User: Here are a nanobody and its target, a RidA family protein from Actinomadura sp. KC06.

Target: MTMPNLRVNNDTVLRLPEFSHAVIAGETIYVSGMIGASPGFTEPVAGGVGAETTCAFRNIELILAECGATLADIVRVNVYLTDMQAFAEMNEAYSAVMGSTPPARITVGCNALALGALVELECIAHLDTVPE

Starting nanobody: QVQLVESGGGLVQAGGSLRLSCAASGSNSYFKMMGWYRQAPGKQREVVATSNYKGTTFYADSVKGRFTISRDNDKNTVDLQMNNLKPEDTADYYCRALDFDSRRWPEEYWGQGTQVTVSS

This is the structural model for those sequences.
């Protein structure tokens, strides 16, 4: 049987036709990398990497809601920064969102991100099996 | 086969109220999510409100404070109470349900839609 996985997209969050915002496979939700551009805009929000981190999580939260999930369901985050000197500012915003039981994480530096973003977040979420 | 059947659409004057209901048949399982979407002429379908299996709700900014989603897991229904309706709320409204777990393929189901027209 070759049933496809479920693709979930939101029309207001930035996307190109080459990818889906999320793909559901089993009970796992794979969310595309998100930058801190508000719905309807192609530029990252002002205020630096902290503001961009908060905004990127808001985009992720919207996509997860269309999958029946919340930020609390995130089990893995990959953080990509264009400047590792901004780690502490990113981490402050990150901690405010993720709270006291954070997911697994990697943080790496890169030379550039799309649209001049300072940070990009890639998330995996997982939902509990619902008894019948 | 799972079927989603919407009801409650119609014509209403601006400022009025409607209650949409969606009933799922053909499944004894709770869905991970049930929600309401809408599509106005010439526009793409957009999310209006969702309710997940833990009772967490989401609302589009354009409807917050005016619309309320509620879910009855025993009846496998999801309702949308729409208050203070505006002409901009005119659209076809669709019920959506997501059913996925590690034991089977993920499935999404859509209803046929119910028309809401808000006149001034």
């Amino acid at each position: 049987m070759t049933m496809p996985n479920l693709r979930v997209n939101n029309d207001t969050v930035l996307r190109l036709p080459e990818f889906s915002h999320a793909v559901i496979a089993g009970e796992t939700i794979y969310v595309s990398g998100m930058i801190g551009a508000s719905p309807g805009f192609t530029e990252p929000v002002a205020g630096g990497v902290g503001a961009e981190t908060t905004c990127a999580f808001r985009n992720i939260e919207l996509i997860l809601a269309e999958c029946g999930a919340t930020l609390a369901d995130i089990v893995r985050v990959n953080v990509y920064l264009t400047d590792m000197q901004a780690f502490a500012e990113m981490n402050e915003a990150y901690s405010a969102v993720m709270g006291s039981t954070p997911p697994a994480r990697i943080t790496v530096g890169c030379n550039a991100l799309a649209l001049g973003a300072l940070v990009e977040l890639e998330c995996i979420a997982h939902l509990d099996t619902v008894p019948e | 086969q799972v079927q989603l059947v919407e009801s409650g659409g119609g014509l209403v004057q601006a400022g009025g109220s409607l209650r949409l209901s969606c009933a799922a048949s053909g499944s004894n399982s709770y869905f991970k999510m049930m929600g309401w979407y809408r599509q106005a002429p010439g526009k793409q379908r957009e999310v209006v409100a969702t309710s997940n299996y833990k009772g967490t709700t989401f609302y589009a900014d354009s409807v917050k404070g005016r619309f309320t989603i509620s879910r009855d897991n025993d009846k496998n229904t999801v309702d949308l109470q729409m208050n203070n309706l505006k002409p901009e709320d005119t659209a076809d409204y669709y019920c959506r349900a997501l059913d996925f777990d590690s034991r089977r393929w993920p499935e999404e189901y859509w209803g046929q839609g119910t028309q809401v027209t808000v006149s001034s």

How does the design sit?

Reply: The structures and binding effects here are a prediction model's plausible guesses, not measurements. Numbering runs sequentially along each chain, with no antibody scheme.

The nanobody's framework and CDR2 meet a target helix bearing Leu62, Ala65 and Glu66, and the following loop at Gly68. CDR3 lies over the helix's Cys67 and the strand residues Leu6, Ile24 and Leu127. CDR1 and CDR2 also reach the target's tail around Val130. Each candidate is compared with the template, the best design so far.

User: In CDR3, Glu108 rests against the target's Leu6. What does E108I do?

Reply: It scores far below the template. No reliable binding arrangement emerges, so there are no new contacts to read. A leucine neighbor might seem to invite isoleucine, but the acid may help shape CDR3.

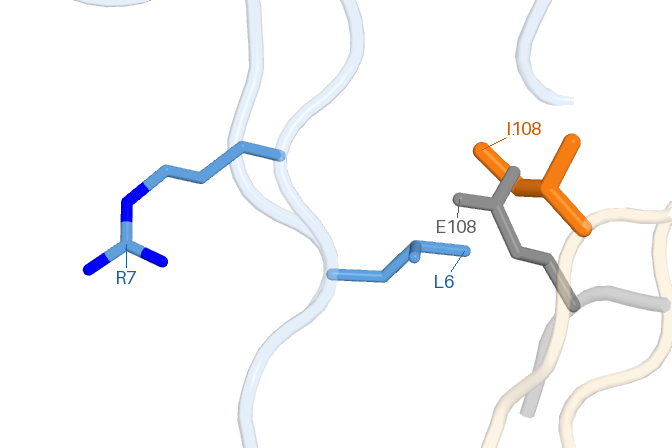
E108I near target Leu6 and Arg7, with the old side chain gray, the new one orange and target residues blue. These views use one predicted model apiece and draw its polar contacts as dashes; a bond that most other predictions lack is treated as absent in the text.

User: Thr50 in CDR2 just grazes the target's Ala65. How does T50S fare?

Reply: The mutation is predicted to destabilize the complex. Serine grazes Ala65 too, so the contacts don't explain the loss. Threonine's methyl group may help support the nanobody's own surface.

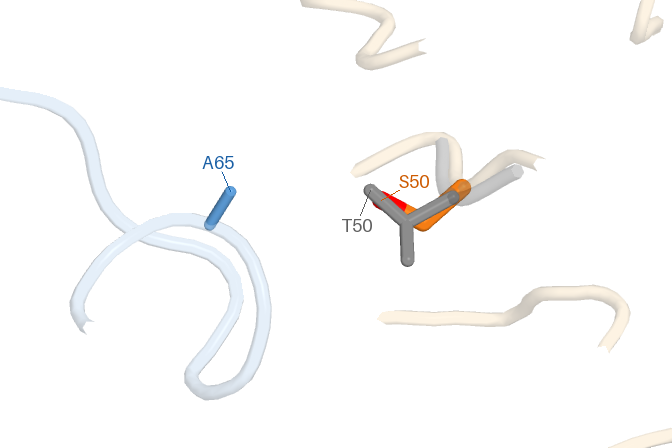
T50S beside target Ala65.

User: What about L98F, where the CDR3 leucine leans on the target's Cys67?

Reply: This candidate falls far below the template, and the model cannot place it with confidence. A rigid ring may fit poorly where the smaller leucine sits.

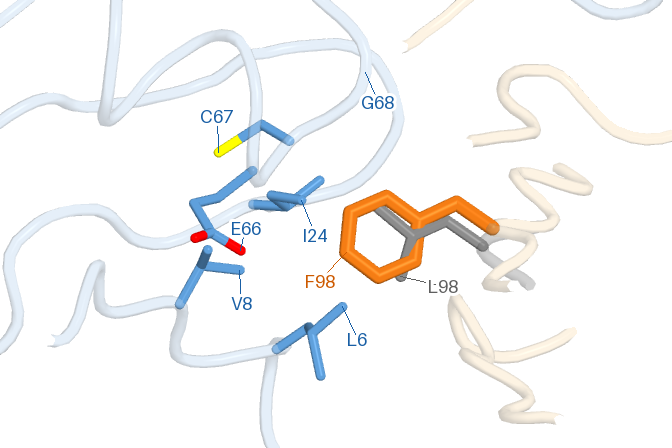
L98F among target Leu6, Val8, Ile24, Glu66, Cys67 and Gly68.

User: Arg96 in CDR3 hydrogen-bonds to the backbone of the target's Glu66. What happens with R96Q?

Reply: The prediction is strong destabilization, with no trustworthy pose. Glutamine can donate hydrogen bonds, but it is shorter and neutral, so arginine's reach or its charge near Glu66 probably matters.

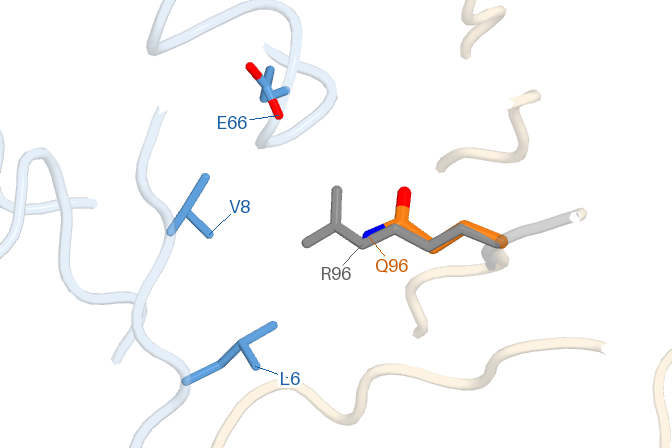
R96Q laid onto the template's pose, near target Leu6, Val8 and Glu66.

User: Phe100 in CDR3 contacts the target's Ile24, Glu27 and Leu127. And F100Y?

Reply: It scores above the template and takes its place. Tyrosine keeps all three contacts and adds a hydrogen bond to the backbone of the target's Cys67. The likely benefit is a new polar anchor that sacrifices none of the ring's packing.

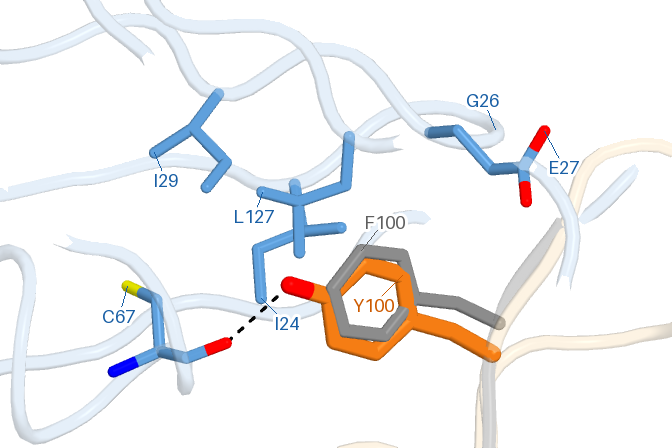
F100Y with target Ile24, Glu27, Cys67 and Leu127.

User: Tyr53 in CDR2 lies against the target's Leu127 and Val130 and hydrogen-bonds to the Asp128 backbone. How does Y53D compare?

Reply: It comes in below the template. Aspartate holds no lasting contact, and the nanobody's Lys32 and Tyr100 both lose touch with the target's Glu27. A negative charge near the target's Asp128 may be unwelcome.

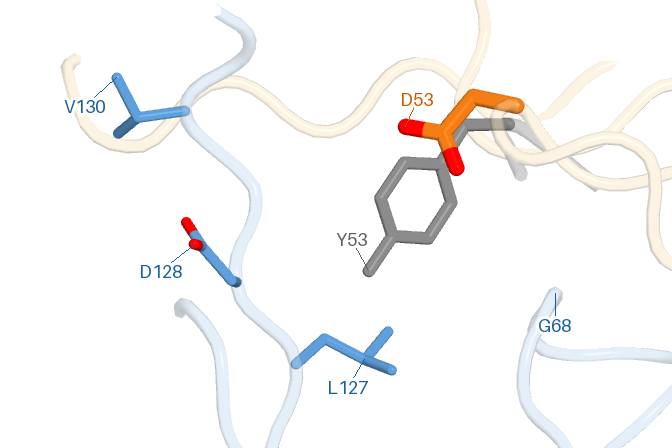
Y53D near target Gly68, Leu127, Asp128 and Val130.

User: Arg103 in CDR3 only brushes the target's Thr129. What comes of R103S?

Reply: The candidate scores about level, so the template stays. Serine makes no consistent contact, while the nanobody's Lys54 settles against the target's Asp128. The arginine seems to contribute little.

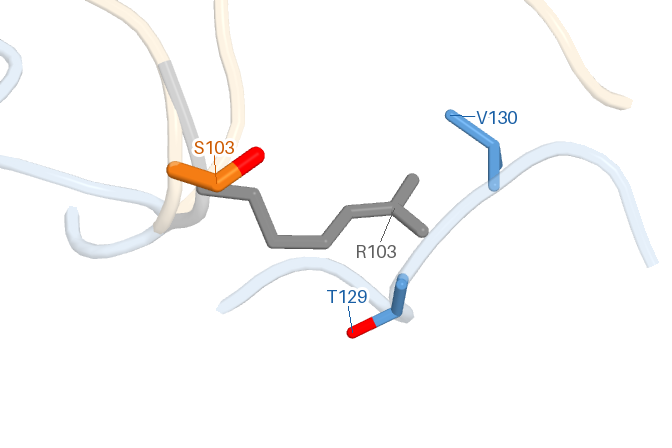
R103S near target Thr129 and Val130.

User: In CDR1, Tyr30 sits against the target's Val130. What does Y30V do?

Reply: Predicted stability is essentially unchanged, and the mutation isn't kept. Valine still meets Val130, and the nanobody's Leu98 picks up the target's Leu6. This spot apparently doesn't need a ring.

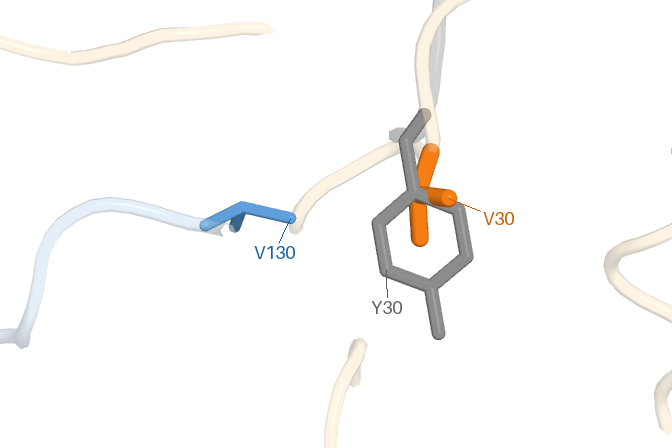
Y30V beside target Val130.

User: Tyr100 touches the target's Ile24, Glu27 and Leu127 and bonds to the Cys67 backbone. What about Y100L?

Reply: That is predicted to destabilize the complex. Leucine gives up all those contacts and only skims the target's Val130. The nanobody's Lys32 trades its Glu27 salt bridge for a hydrogen bond to the Asp128 backbone. Leucine may simply offer nothing to make up for tyrosine's reach and polar tip.

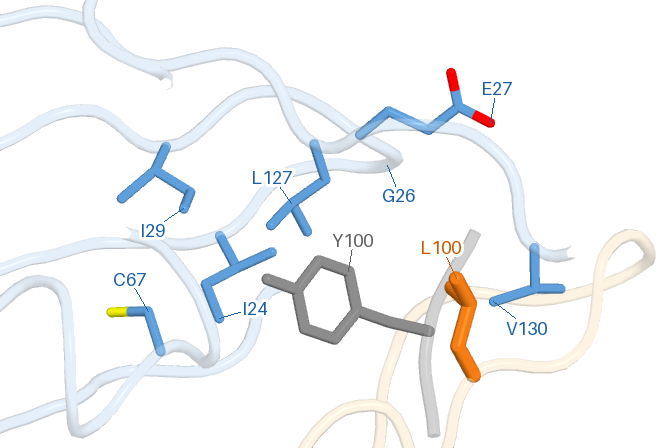
Y100L with target Ile24, Glu27, Cys67, Leu127 and Val130.

User: Back at Tyr30, against the target's Val130, how does Y30F do?

Reply: It roughly ties with the template, which remains. Phenylalanine touches Val130 only lightly. Among other shifts, the nanobody's Asp61 gains a salt bridge to the target's Arg58, while Lys32 loses its bridge to Glu27. The hydroxyl appears dispensable.

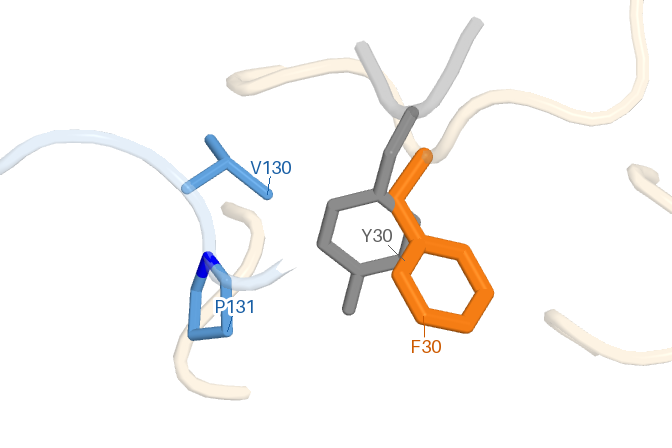
Y30F near target Val130 and Pro131.

User: Phe58 in CDR2 covers Leu62 and Ala65 on the target's helix. What happens with F58W?

Reply: The mutation is predicted to stabilize the complex, and it joins F100Y in the template. Tryptophan keeps both contacts and extends to the target's Glu61. The nanobody's Met33 now meets Cys67, Thr50 meets Ala65, and Asp61 pairs with Arg58, although Arg96 loses its backbone bond and Glu108 loosens from Leu6. The broader ring probably seats the nanobody more fully along the helix.

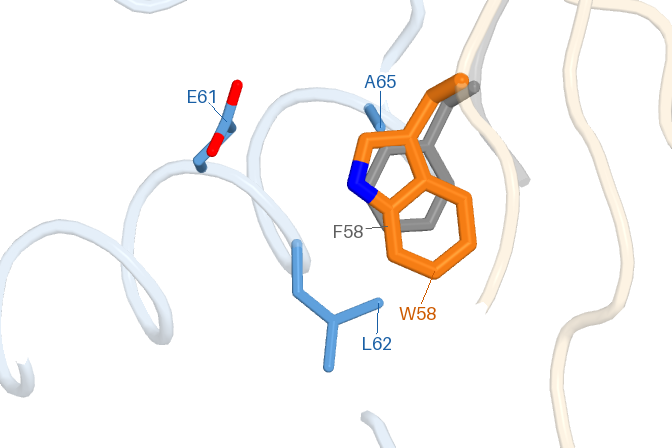
F58W against target Glu61, Leu62 and Ala65.

User: Tyr53 still contacts the target's Leu127, Val130 and Asp128 backbone. What does Y53S give?

Reply: A score below the template's. Serine just reaches Val130. The nanobody's Lys32 and Thr50 gain backbone hydrogen bonds, but Lys54 loses its salt bridge to the target's Asp128, and Tyr100 leaves Leu127. In this template, the ring may help hold those neighboring contacts together.

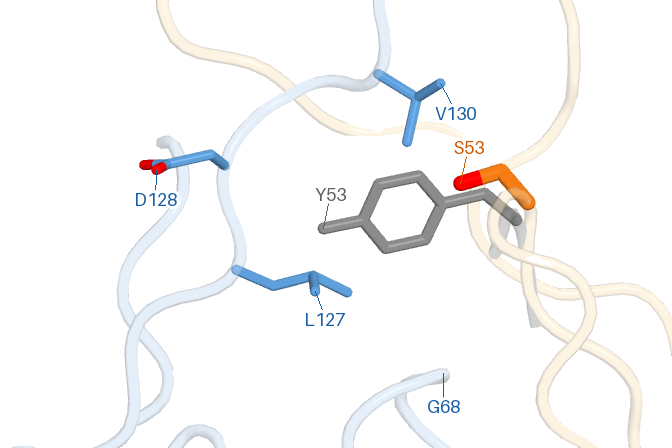
Y53S near target Gly68, Leu127, Asp128 and Val130.

User: And Y100R, replacing the tyrosine that meets the target's Ile24, Glu27, Leu127 and Cys67 backbone?

Reply: It scores about the same, and tyrosine stays. Arginine contacts the target's Val130 instead. The nanobody's Arg96 regains its bond to the Glu66 backbone, Lys32 loses its Glu27 salt bridge, and Asp101 no longer sits close to the like-charged Glu27. That relief, plus a positive charge near an acidic surface, might compensate in a way leucine cannot.

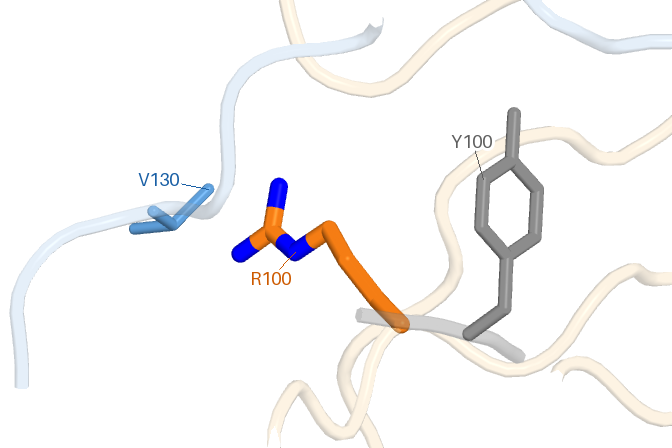
Y100R near target Val130, with the old binder laid onto the new pose.

User: Glu108 now only grazes the target's Leu6. How does E108D fare?

Reply: This candidate scores above the template and replaces it. Aspartate also just grazes Leu6. The nanobody's Tyr100 gains Leu6 and loses Leu127, while Lys32 and Lys54 lose their salt bridges to Glu27 and Asp128. These contacts don't readily explain the gain. Unlike isoleucine, aspartate keeps the charge, and its shorter length may suit the loop.

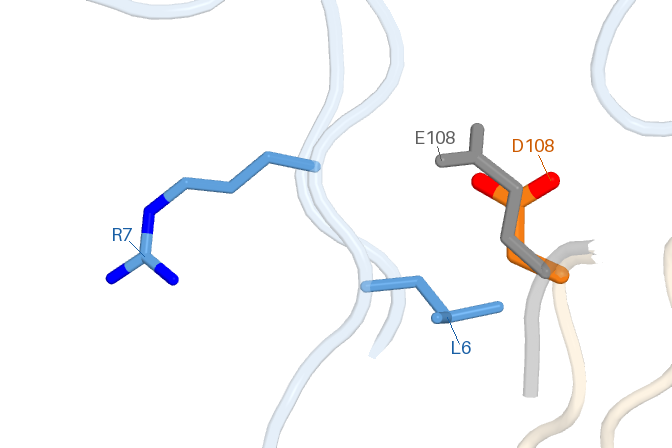
E108D near target Leu6 and Arg7.

User: What about Y30A, trimming the ring that rests on the target's Val130?

Reply: The predicted effect is neutral, leaving the template as it is. Alanine has no stable contact with the target. Together with the valine and phenylalanine results, this suggests the position carries little of the interface.

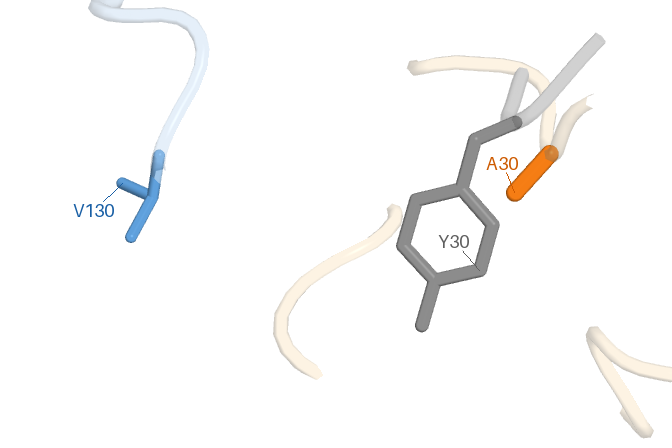
Y30A near target Val130.

User: Asn52 in CDR2 nestles against the target's Gly68 and hydrogen-bonds to its backbone. What does N52F do?

Reply: Severe destabilization is predicted, and no dependable pose is found. Phenylalanine's side chain cannot make that bond, and it is probably too bulky for such a close approach to the backbone.

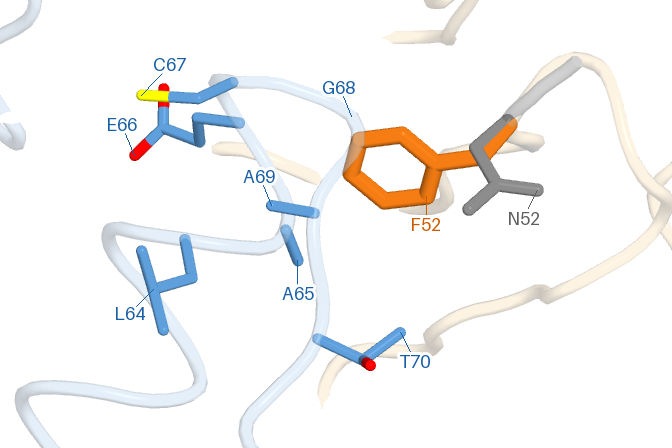
N52F laid onto the template's pose, by the target stretch from Leu64 to Thr70.

User: With E108D in place, Tyr53 still meets the target's Leu127, Val130 and Asp128 backbone. How does Y53S do here?

Reply: It scores on a par with the template and is not adopted. Serine makes no persistent contact. The Lys54 salt bridge and the Tyr100 contact with Leu127 are already gone from this template, so there may be less to lose. The tyrosine's value seems to depend on its surroundings.

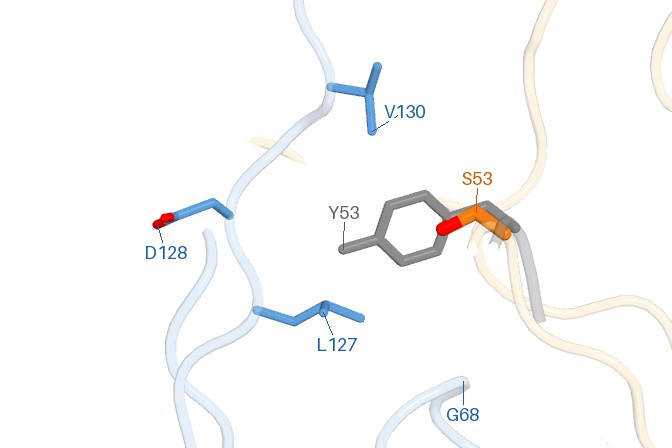
Y53S in the E108D template, near target Gly68, Leu127, Asp128 and Val130.

User: Leu98 now lies against the target's Leu6. What does L98F do in this template?

Reply: It scores far below the template. Phenylalanine reaches the target's Leu6, Val8, Ile24 and Cys67, and the nanobody's Lys32 and Tyr53 gain contacts with the tail. However, Tyr100 loses Leu6 and Thr50 loses Ala65. The ring plausibly wedges in and displaces its neighbors, so more contacts need not mean a better fit.

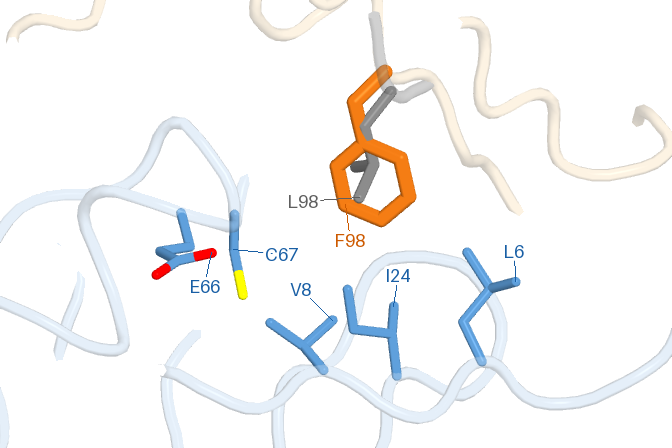
L98F among target Leu6, Val8, Ile24, Glu66 and Cys67.

User: Which design comes out best?

Reply: The one carrying F58W, F100Y and E108D. It scores far above the starting design, with a confidently predicted interface.

Final nanobody: QVQLVESGGGLVQAGGSLRLSCAASGSNSYFKMMGWYRQAPGKQREVVATSNYKGTTWYADSVKGRFTISRDNDKNTVDLQMNNLKPEDTADYYCRALDYDSRRWPEDYWGQGTQVTVSS

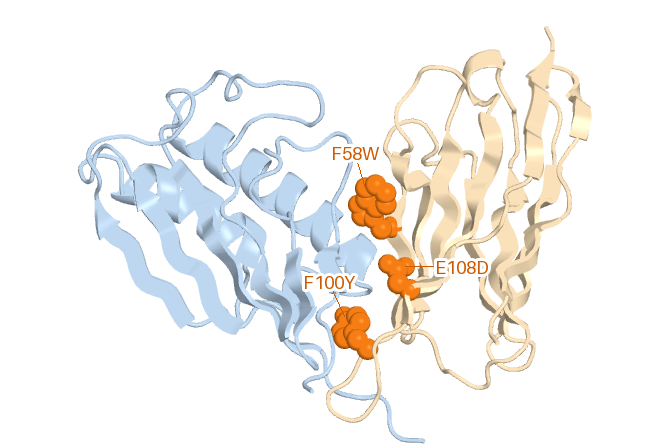
The final complex, with the target pale blue, the nanobody pale orange and the changed side chains as orange spheres.

User: What does this target want from a binder?

Reply: The predictions favor a close fit around the target's helix and the strands beside it. On the nanobody, that means a broad ring at 58, with tryptophan covering the target's Glu61, Leu62 and Ala65, and threonine rather than serine at 50. Asn52 supplies a compact hydrogen-bonding group at the target's Gly68, and Arg96 supplies a long, positive side chain that forms a salt bridge with Glu66 in the final model.

By the target's Leu6 and Ile24, the predictions favor leucine at 98 and tyrosine at 100, whose hydroxyl can reach the Cys67 backbone, although arginine at 100 does about as well. Position 108 does best with a short acid.

Toward the target's tail, positions 30 and 103 tolerate the changes tried, and Tyr53 helps in some templates. The predictions argue against phenylalanine at 52 or 98, glutamine at 96, leucine at 100, isoleucine at 108 and aspartate at 53.